Mutating a nanobody against the sulfur relay protein TusB/DsrH

The target was the sulfur relay protein TusB/DsrH from Halieaceae, possibly a single domain of it. The site combined a strand, an acidic loop and a largely hydrophobic helix face, and the binder was a nanobody of 112 residues.

Target sequence: MLLHTLNAGSSTDSFRDCLRSSQSGDAIVLLGDGVYCALANSAARQALDDCPARLLALASDVFAAGIADRVGDVALIDMDAFVALSEFYPRQLAWY

Starting nanobody: EVQLVESGGGLVQAGGSLRLSCVASGIDIADDIMAWYRQPPGNERDWVATIVLTATTYADSVKGRFTVSRDNAKNTLYLQMNSLEPEDTATYYCWDLNNRIWGQGTLVTVSS

Predicted complex (target, then binder):
Amino acid sequence: MLLHTLNAGSSTDSFRDCLRSSQSGDAIVLLGDGVYCALANSAARQALDDCPARLLALASDVFAAGIADRVGDVALIDMDAFVALSEFYPRQLAWY
Amino acid sequence: EVQLVESGGGLVQAGGSLRLSCVASGIDIADDIMAWYRQPPGNERDWVATIVLTATTYADSVKGRFTVSRDNAKNTLYLQMNSLEPEDTATYYCWDLNNRIWGQGTLVTVSS
């Protein structure tokens, strides 16, 4: 059971490798440049929705990118919720 | 069968309050990542709030007015909605991210 943090755009090896490594029970948190992968009706968003991992995005980074009204129904978490999530998952991978 | 059932919606005047419930059956939601969404009439579904264990995150439009909680003994997620505005009119859905299931929704109408 892994927590993935994805700080990379959809054209990167990190994006591809993150999705390929994800398994049922995992979570993927989009942050930094990775939040653009959540854009509704994008190929990246479809790939993430098809992935077995739970998809979340860091609210502060979505707002900082100015895309909060364009990410559709992706679940957002603040930093406190992210910390809680990280304590629930003992193993973590950072993708950048 | 696994299902989420929302209830507590209805017609309320602006400034009023409602408490929505999402009762889970067939699964235990105590440790699940849960979220509330809403769909205003004629619009797309919007994220409202997420709960991770005891940590909660809210959309800016509801922050300070809405509170998510859960009662593990009743296997129930709650949304307390205070200071309701006409813009809060929507069908409200709960979502279990762990099991990838939606409830059927409950309609909230806020009149001016």
């Amino acid at each position: 059971m892994l927590l993935h943090t994805l700080n990379a755009g959809s054209s990167t090896d990190s994006f591809r490798d993150c999705l390929r490594s994800s398994q049922s029970g995992d979570a993927i948190v989009l942050l930094g440049d990775g939040v653009y992968c959540a854009l509704a009706n994008s190929a990246a968003r479809q790939a993430l929705d098809d992935c077995p991992a739970r998809l979340l995005a860091l609210a502060s980074d979505v707002f900082a990118a100015g895309i909060a009204d364009r990410v559709g129904d992706v679940a957002l978490i603040d930093m406190d919720a992210f910390v809680a999530l990280s304590e629930f998952y003992p193993r973590q991978l950072a993708w950048y | 069968e696994v299902q989420l059932v929302e209830s507590g919606g209805g017609l309320v005047q602006a400034g009023g309050s409602l408490r929505l419930s999402c009762v889970a059956s067939g699964i235990d939601i105590a440790d699940d990542i849960m979220a509330w969404y809403r769909q205003p009439p004629g619009n797309e579904r919007d994220w409202v709030a997420t709960i991770v264990l005891t940590a909660t995150t809210y959309a800016d439009s509801v922050k300070g007015r809405f509170t998510v909680s859960r009662d593990n003994a009743k296997n129930t997620l709650y949304l307390q909605m205070n200071s309701l505005e006409p813009e809060d009119t929507a069908t409200y859905y709960c979502w279990d991210l762990n099991n990838r299931i939606w409830g059927q929704g409950t309609l909230v109408t806020v009149s001016s």

Residues are numbered sequentially along each chain, not by an antibody scheme. In the starting model, CDR1 and CDR3 lay against the target's strand at Arg54 and Leu56, while CDR2 followed its loop from Leu76 to Asp78 onto the helix bearing Ala81, Ala84, Leu85 and Phe88. Every structure and outcome here was predicted by computer, not measured in a laboratory. Mutated residues always belong to the nanobody, and the residues they touch belong to the target.

Step 1. Three mutations came together: Thr56 to Ser, Leu97 to Ile and Asn98 to His. Thr56 had grazed Asp78, Leu97 had packed on Leu56, and Asn98 had hydrogen bonded to Arg54. The modelled interface deteriorated relative to the start. No reliable pose emerged, so any disturbance of CDR3's fit against the strand remained a guess.

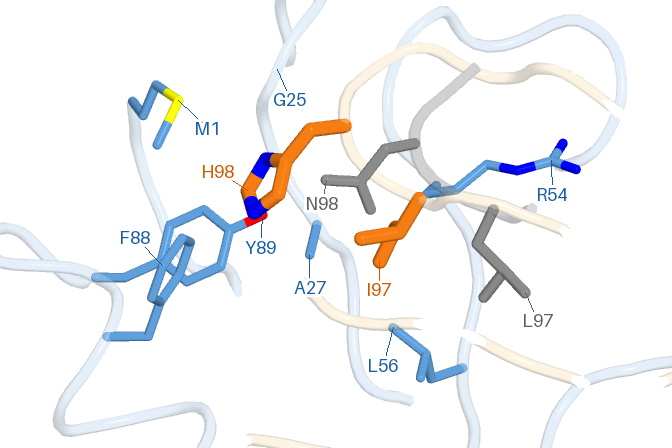
Leu97 to Ile and Asn98 to His near target Arg54 and Leu56, with old side chains gray, new ones orange and target residues blue. These views use one predicted model apiece and draw its polar contacts as dashes; the text counts only contacts that most of the models share.

Step 2. Ile33 in CDR1, which rested on Leu56 and Leu85, was changed to Lys. The modelled interface deteriorated sharply, and the nanobody could not be placed with confidence. Lysine may have given up the hydrophobic packing without finding a contact to replace it.

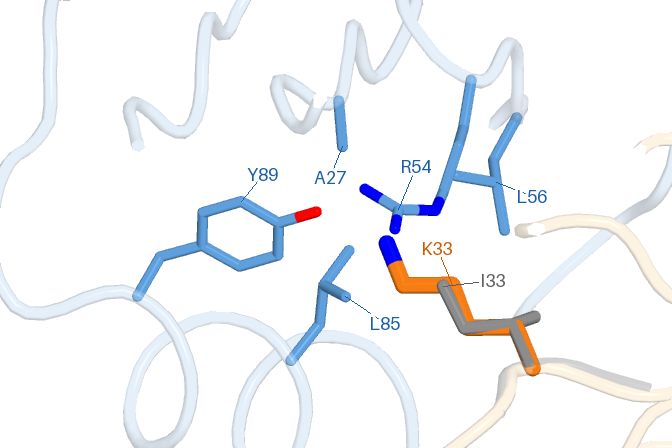
Ile33 to Lys, overlaid on the earlier pose, near target Arg54, Leu56 and Leu85.

Step 3. This step combined Thr50 to Tyr, Leu97 to Tyr, Asn98 to Tyr and Arg100 to Lys. Thr50 had bonded to the backbone of Leu76, Leu97 and Asn98 had met the strand, and Arg100 had bonded to the backbone of Cys51, Pro52 and Ala53. A large deterioration followed, leaving the pose uncertain. Three new aromatic rings may have crowded the interface.

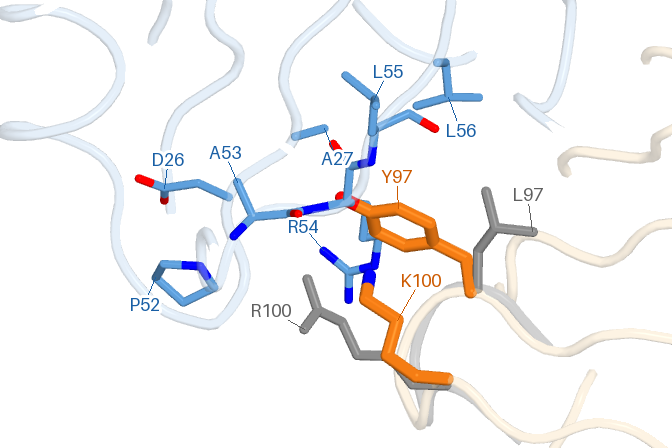
Leu97 to Tyr and Arg100 to Lys, overlaid on the earlier pose, near target Pro52, Ala53 and Leu56.

Step 4. The mutations were Leu53 to Tyr, Thr57 to Val and Arg100 to Pro. Leu53 had brushed Ala84 and Phe88, Thr57 had hydrogen bonded to Asp78, and Arg100 had held the backbone around Pro52. The modelled interface deteriorated greatly, with no dependable pose. Neither valine nor proline has a side chain that can hydrogen bond, so two polar anchors may have gone at once.

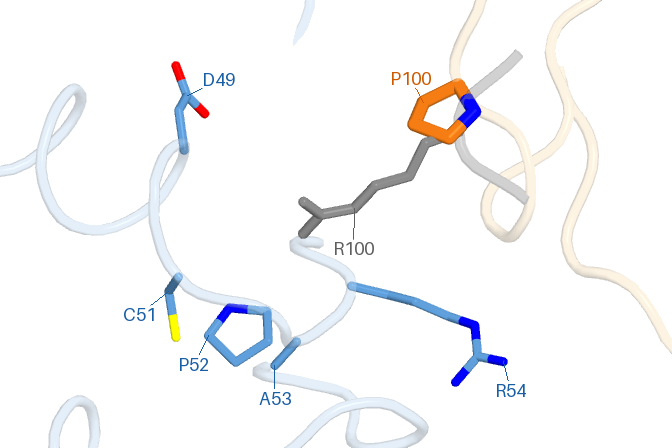
Arg100 to Pro, overlaid on the earlier pose, near target Cys51, Pro52 and Ala53.

Step 5. Ala55 in CDR2, which packed on Ala81, became Lys. The modelled interface improved greatly, making this the best design so far. Lys55 packed on both Asp80 and Ala81, although Val52 lost touch with Ala84. The longer chain probably covered more of the helix, and its positive charge may have suited this acidic region, though no salt bridge appeared.

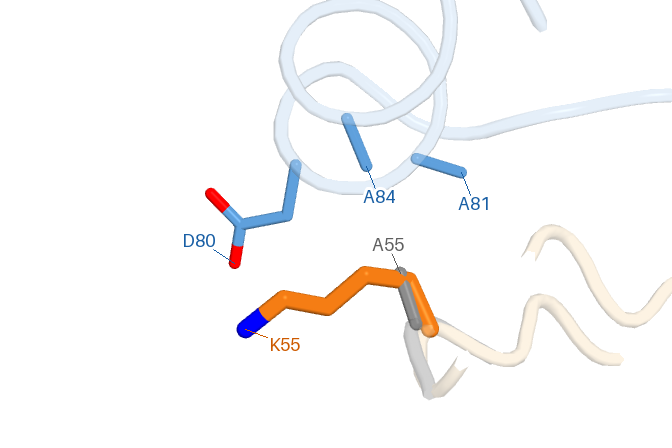
Ala55 to Lys beside target Asp80, Ala81 and Ala84.

Step 6. With Lys55 in place, the mutations were Asp31 to Trp, Thr57 to Ile and Asn98 to Asp. The old residues had touched Phe88, the Leu76 to Asp78 stretch and Arg54, respectively. The modelled interface deteriorated markedly, and no clear placement was found. Losing the hydroxyl at position 57 was one plausible cause among several.

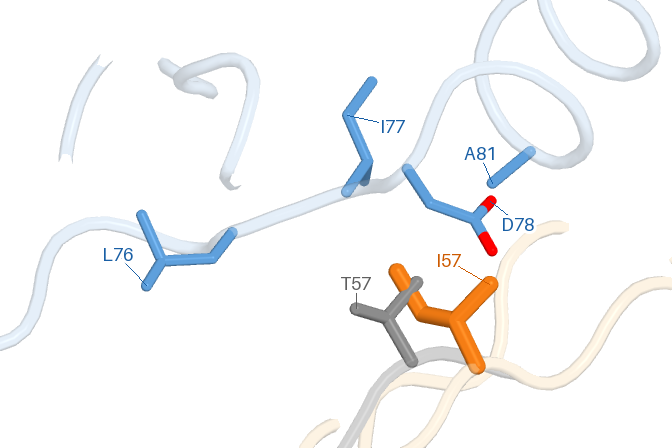
Thr57 to Ile beside target Leu76, Ile77 and Asp78.

Step 7. Four mutations were made: Asp31 to Pro, Thr50 to Lys, Val52 to Ile and Arg100 to Phe. Asp31 had packed on Phe88 and Val52 on Ala81 and Leu85, while Thr50 and Arg100 had bonded to the target's backbone. The result was a steep deterioration with no settled pose. Phenylalanine could not reproduce arginine's hydrogen bonds, but its share of the loss was unknown.

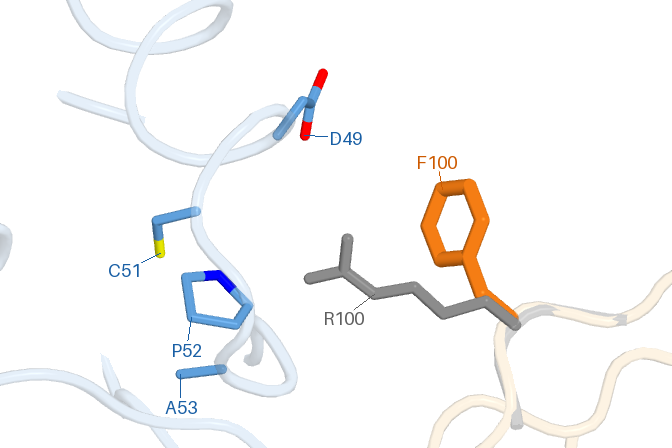
Arg100 to Phe, overlaid on the earlier pose, near target Cys51, Pro52 and Ala53.

Step 8. This step joined Ile33 to Ser, Leu53 to Tyr and Arg100 to Lys. Ile33 had packed on Leu56 and Leu85, Leu53 on Ala84 and Phe88, and Arg100 had bonded to the backbone from Cys51 to Ala53. The modelled interface improved, and all three mutations entered the best design so far. Ser33 hydrogen bonded to Arg54, Tyr53 added Leu85 to its packing, and Lys100 bonded to the backbone of Asp49, Cys51 and Ala53, while Asp31 left Phe88. Tyrosine may have taken over the helix coverage that CDR1 gave up, but no single mutation could be credited.

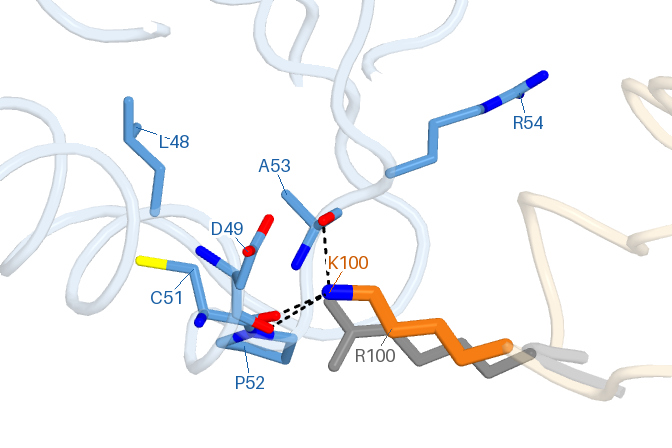
Arg100 to Lys beside target Asp49, Cys51 and Ala53.

Step 9. Next came Thr50 to Tyr, Tyr53 to Arg and Lys100 to His. Thr50 had held the loop at Leu76, Tyr53 had covered the helix, and Lys100 had bonded to the backbone around Cys51. The modelled interface deteriorated severely, and the pose became unreliable. Arginine probably suited the hydrophobic helix poorly, and histidine may have lacked lysine's reach.

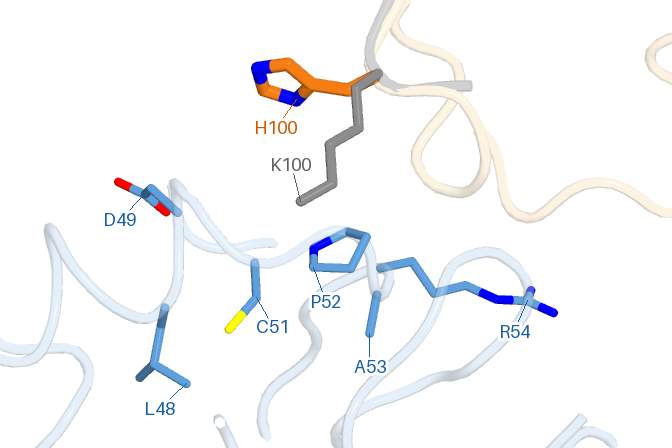
Lys100 to His, overlaid on the earlier pose, near target Asp49, Cys51 and Ala53.

Step 10. The mutations were Thr50 to His, Tyr53 to Gln and Asn98 to Pro, at positions that had touched Leu76 and Ile77, the helix face, and Arg54, respectively. Here the modelled interface deteriorated heavily, with no trustworthy placement. Proline removed a hydrogen bonding partner for Arg54 and may also have reshaped CDR3, though the other two mutations could equally have mattered.

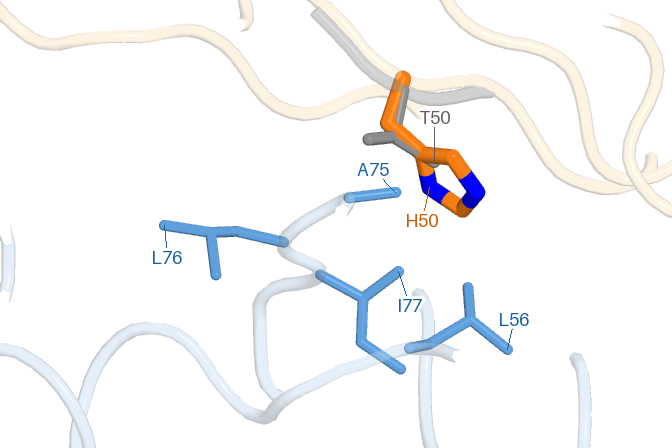
Thr50 to His, overlaid on the earlier pose, near target Ala75, Leu76 and Ile77.

Step 11. Val52 to Phe and Tyr53 to Glu accompanied Asn98 to Asp. Val52 and Tyr53 had together covered Ala81, Ala84, Leu85 and Phe88, and Asn98 had bonded to Arg54. The deterioration was large, and the pose was left unresolved. A bulky ring and a new charge may both have fitted badly against the nonpolar helix face.

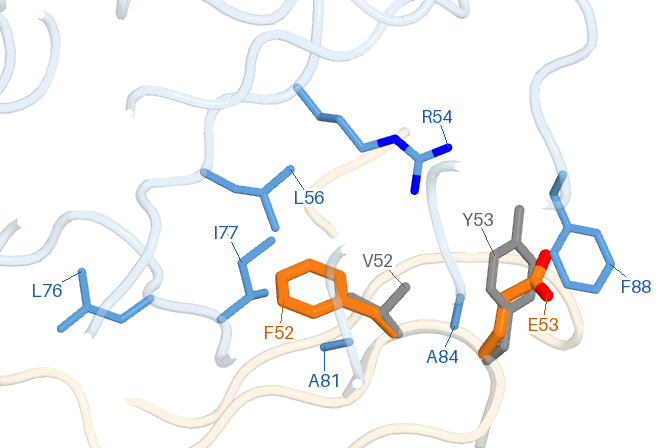
Val52 to Phe and Tyr53 to Glu, overlaid on the earlier pose, near target Ala81, Ala84 and Phe88.

Step 12. Thr57, which packed on Leu76, Ile77 and Asp78 and bonded to the Asp78 backbone, was changed to Ser. The modelled interface deteriorated sharply. Ser57 kept the backbone bond and added one to the Asp78 side chain, and Lys55 gained Ala84, but the serine packed only on Ile77. Threonine's methyl group may have mattered in this setting, although the contacts hardly explained so large a loss.

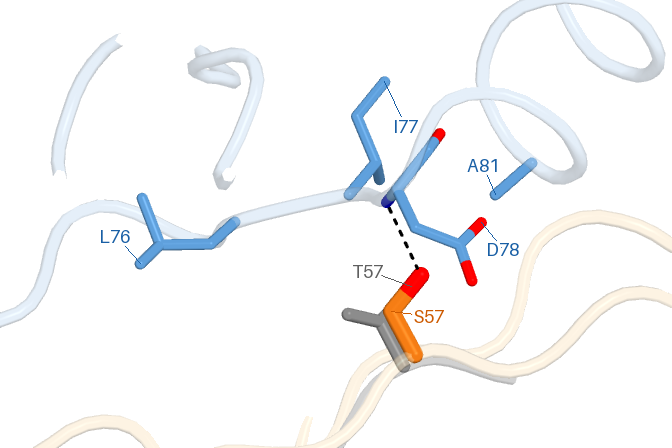
Thr57 to Ser beside target Leu76, Ile77 and Asp78.

Step 13. CDR3 received Leu97 to Ile, Asn98 to Asp and Lys100 to Asn. Leu97 had packed on Leu56 and Ala75, Asn98 had bonded to Arg54, and Lys100 had reached the backbone of Asp49, Cys51 and Ala53. A major deterioration resulted, without a credible pose. Asparagine may have been too short for those backbone bonds, or isoleucine's branching may have altered the packing.

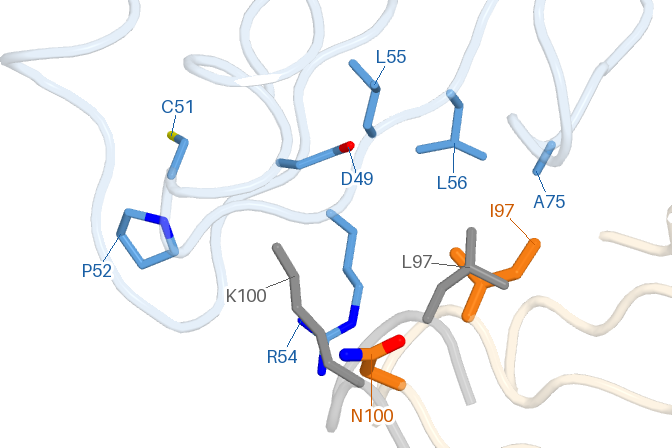
Leu97 to Ile and Lys100 to Asn near target Asp49, Cys51, Leu56 and Ala75.

Step 14. The mutations were Thr50 to Ser, Tyr53 to Arg, Thr57 to Arg and Leu97 to Ile. Both threonines had bonded to the loop's backbone, Tyr53 had lain on the helix, and Leu97 had touched Leu56 and Ala75. The modelled interface deteriorated greatly, and the nanobody's position was in doubt. The two arginines may have been hard to accommodate at closely packed sites.

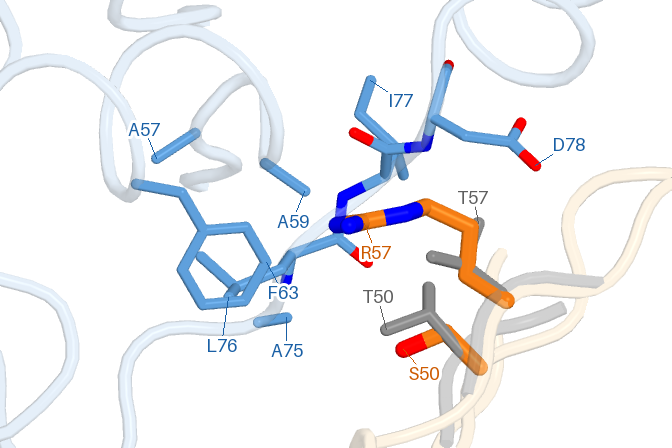
Thr57 to Arg and Thr50 to Ser, overlaid on the earlier pose, near target Leu76, Ile77 and Asp78.

Step 15. Thr57, still bonded to the backbone of Asp78, became Asp. The modelled interface deteriorated drastically, with no convincing pose. The likely reason was that a carboxylate replaced a hydrogen bond donor and brought negative charge next to Asp78.

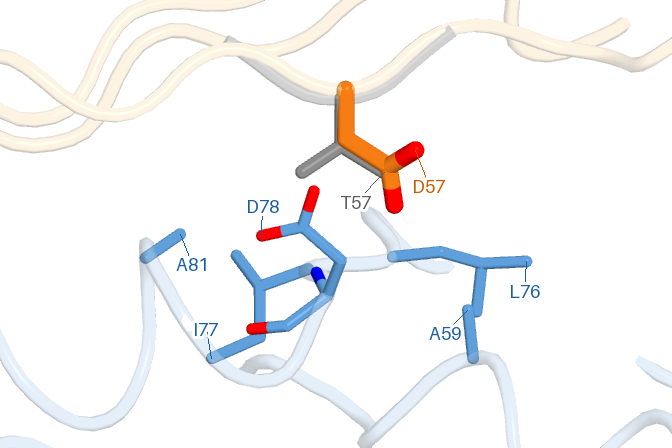
Thr57 to Asp, overlaid on the earlier pose, near target Ile77 and Asp78.

Step 16. This step combined Ser33 to Tyr, Val52 to Thr, Tyr53 to Trp and Asn98 to Asp. Ser33 and Asn98 had bonded to Arg54, while Val52 and Tyr53 had packed along the helix. The modelled interface deteriorated. Asp98 formed a salt bridge with Arg54, Tyr33 packed on Arg54, Leu56 and Leu85, and Lys55 gained Ala84. However, Thr52 kept only Leu85, Trp53 kept only Phe88, Thr57 lost Leu76, and Lys100 lost Asp49. These scattered losses probably outweighed the gains.

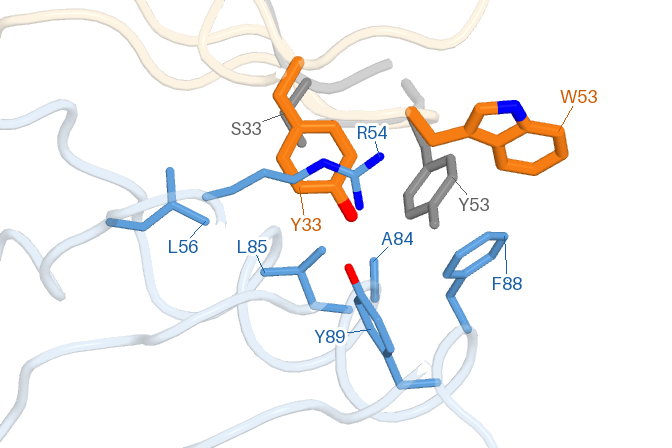
Ser33 to Tyr and Tyr53 to Trp near target Arg54, Leu56, Leu85 and Phe88.

Step 17. Thr57, lying against the stretch from Leu76 to Asp78, was changed to Lys. A large deterioration followed, and no firm pose was obtained. Since even a charge complementary to Asp78 fared badly, this position probably needed a small side chain close to the backbone.

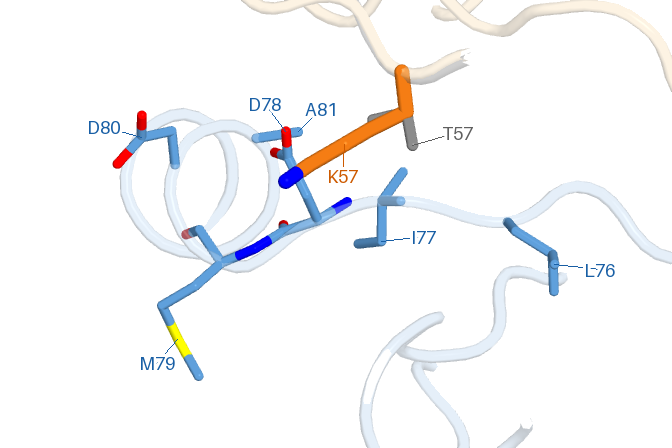
Thr57 to Lys, overlaid on the earlier pose, near target Ile77, Asp78 and Asp80.

Step 18. The mutations were Ala30 to Lys, Thr54 to Asp, Thr57 to Ser and Asn98 to Asp. Ala30 and Thr54 had made no lasting target contact, Thr57 had held the loop, and Asn98 had bonded to Arg54. The modelled interface improved, and all four were carried into the best design so far. Asp98 formed a salt bridge with Arg54, and Ser57 packed on Ile77 and Asp78, bonding to the latter's backbone and side chain. Lys30 and Asp54 made no persistent contact. The pose shifted: Asp31's backbone bonded to Arg54 and Trp47 gained Ala59 and Phe63, while Tyr37 released Asp73 and Ala75. Ser57 had fared badly alone and Asp98 in other combinations, so the gain probably depended on the group and its new pose.

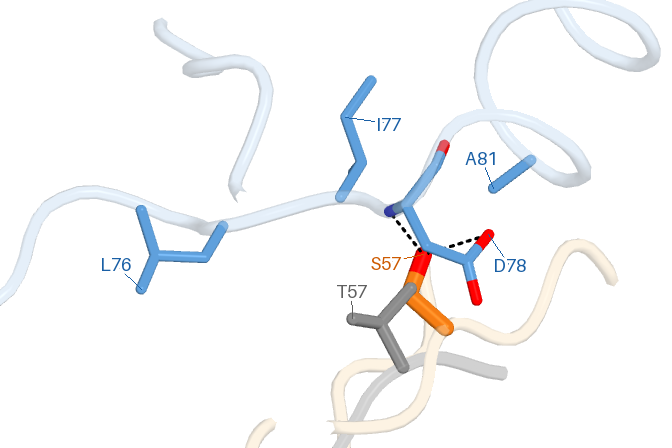
Thr57 to Ser beside target Leu76, Ile77 and Asp78.

Step 19. Ser33, now only skimming Arg54, Leu56 and Ala75, became Arg. The modelled interface was essentially unchanged, and Ser33 was retained. Arg33 packed on all three and bonded to the backbone of Leu55, but brought its positive charge near Arg54. Val52 lost Arg54, Leu97 lost Asp73, and Lys100 no longer sat near the like charge of Arg45. The gains and costs appeared to cancel.

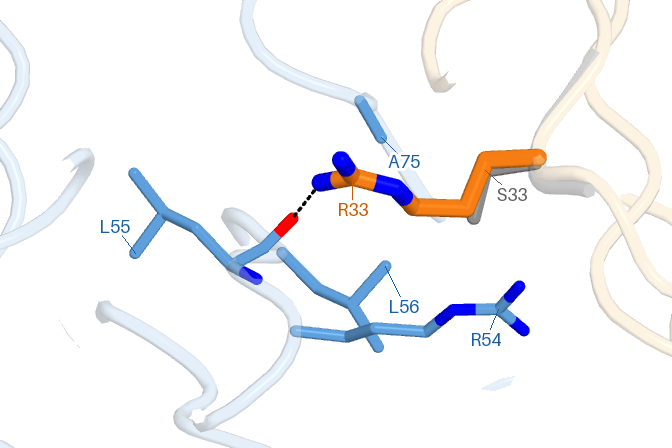
Ser33 to Arg beside target Arg54, Leu55, Leu56 and Ala75.

The best design overall came from step 18. It carried Lys30, Ser33, Tyr53, Asp54, Lys55, Ser57, Asp98 and Lys100, and its interface was predicted with confidence and greatly improved over the start.

Final nanobody: EVQLVESGGGLVQAGGSLRLSCVASGIDIKDDSMAWYRQPPGNERDWVATIVYDKTSYADSVKGRFTVSRDNAKNTLYLQMNSLEPEDTATYYCWDLDNKIWGQGTLVTVSS

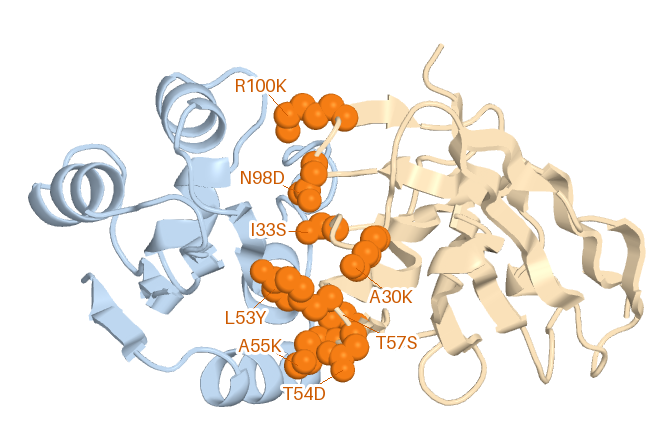
The whole final complex, with the target pale blue, the nanobody pale orange and side chains that differ from the start as orange spheres.

Against this target, the predictions favored a long side chain over the helix. Lys55, the only mutation to bring an improvement by itself, finally packed on Ala81, Ala84 and Leu85, beside Tyr53 on Phe88. Along the target's loop they favored small hydroxyl residues: Thr50 at the backbone of Leu76, and Thr57 or, with suitable accompanying mutations, Ser57 at Asp78. The nanobody's Trp47 and Leu97 supplied hydrophobic packing on Phe63 and Ala75, respectively. Charge pairing completed the final model, with the nanobody's Asp98 meeting the target's Arg54, its Lys100 meeting Asp49 and Asp73, and its Lys63 meeting Asp78.

The predictions most clearly disfavored Asp or Lys at nanobody position 57, and Lys at position 33 in the starting design. Replacing Thr50 or Leu97, putting Arg, Gln or Glu at position 53, and losing the long basic side chain at position 100 also accompanied deterioration, but only within groups of mutations, so those warnings were less certain.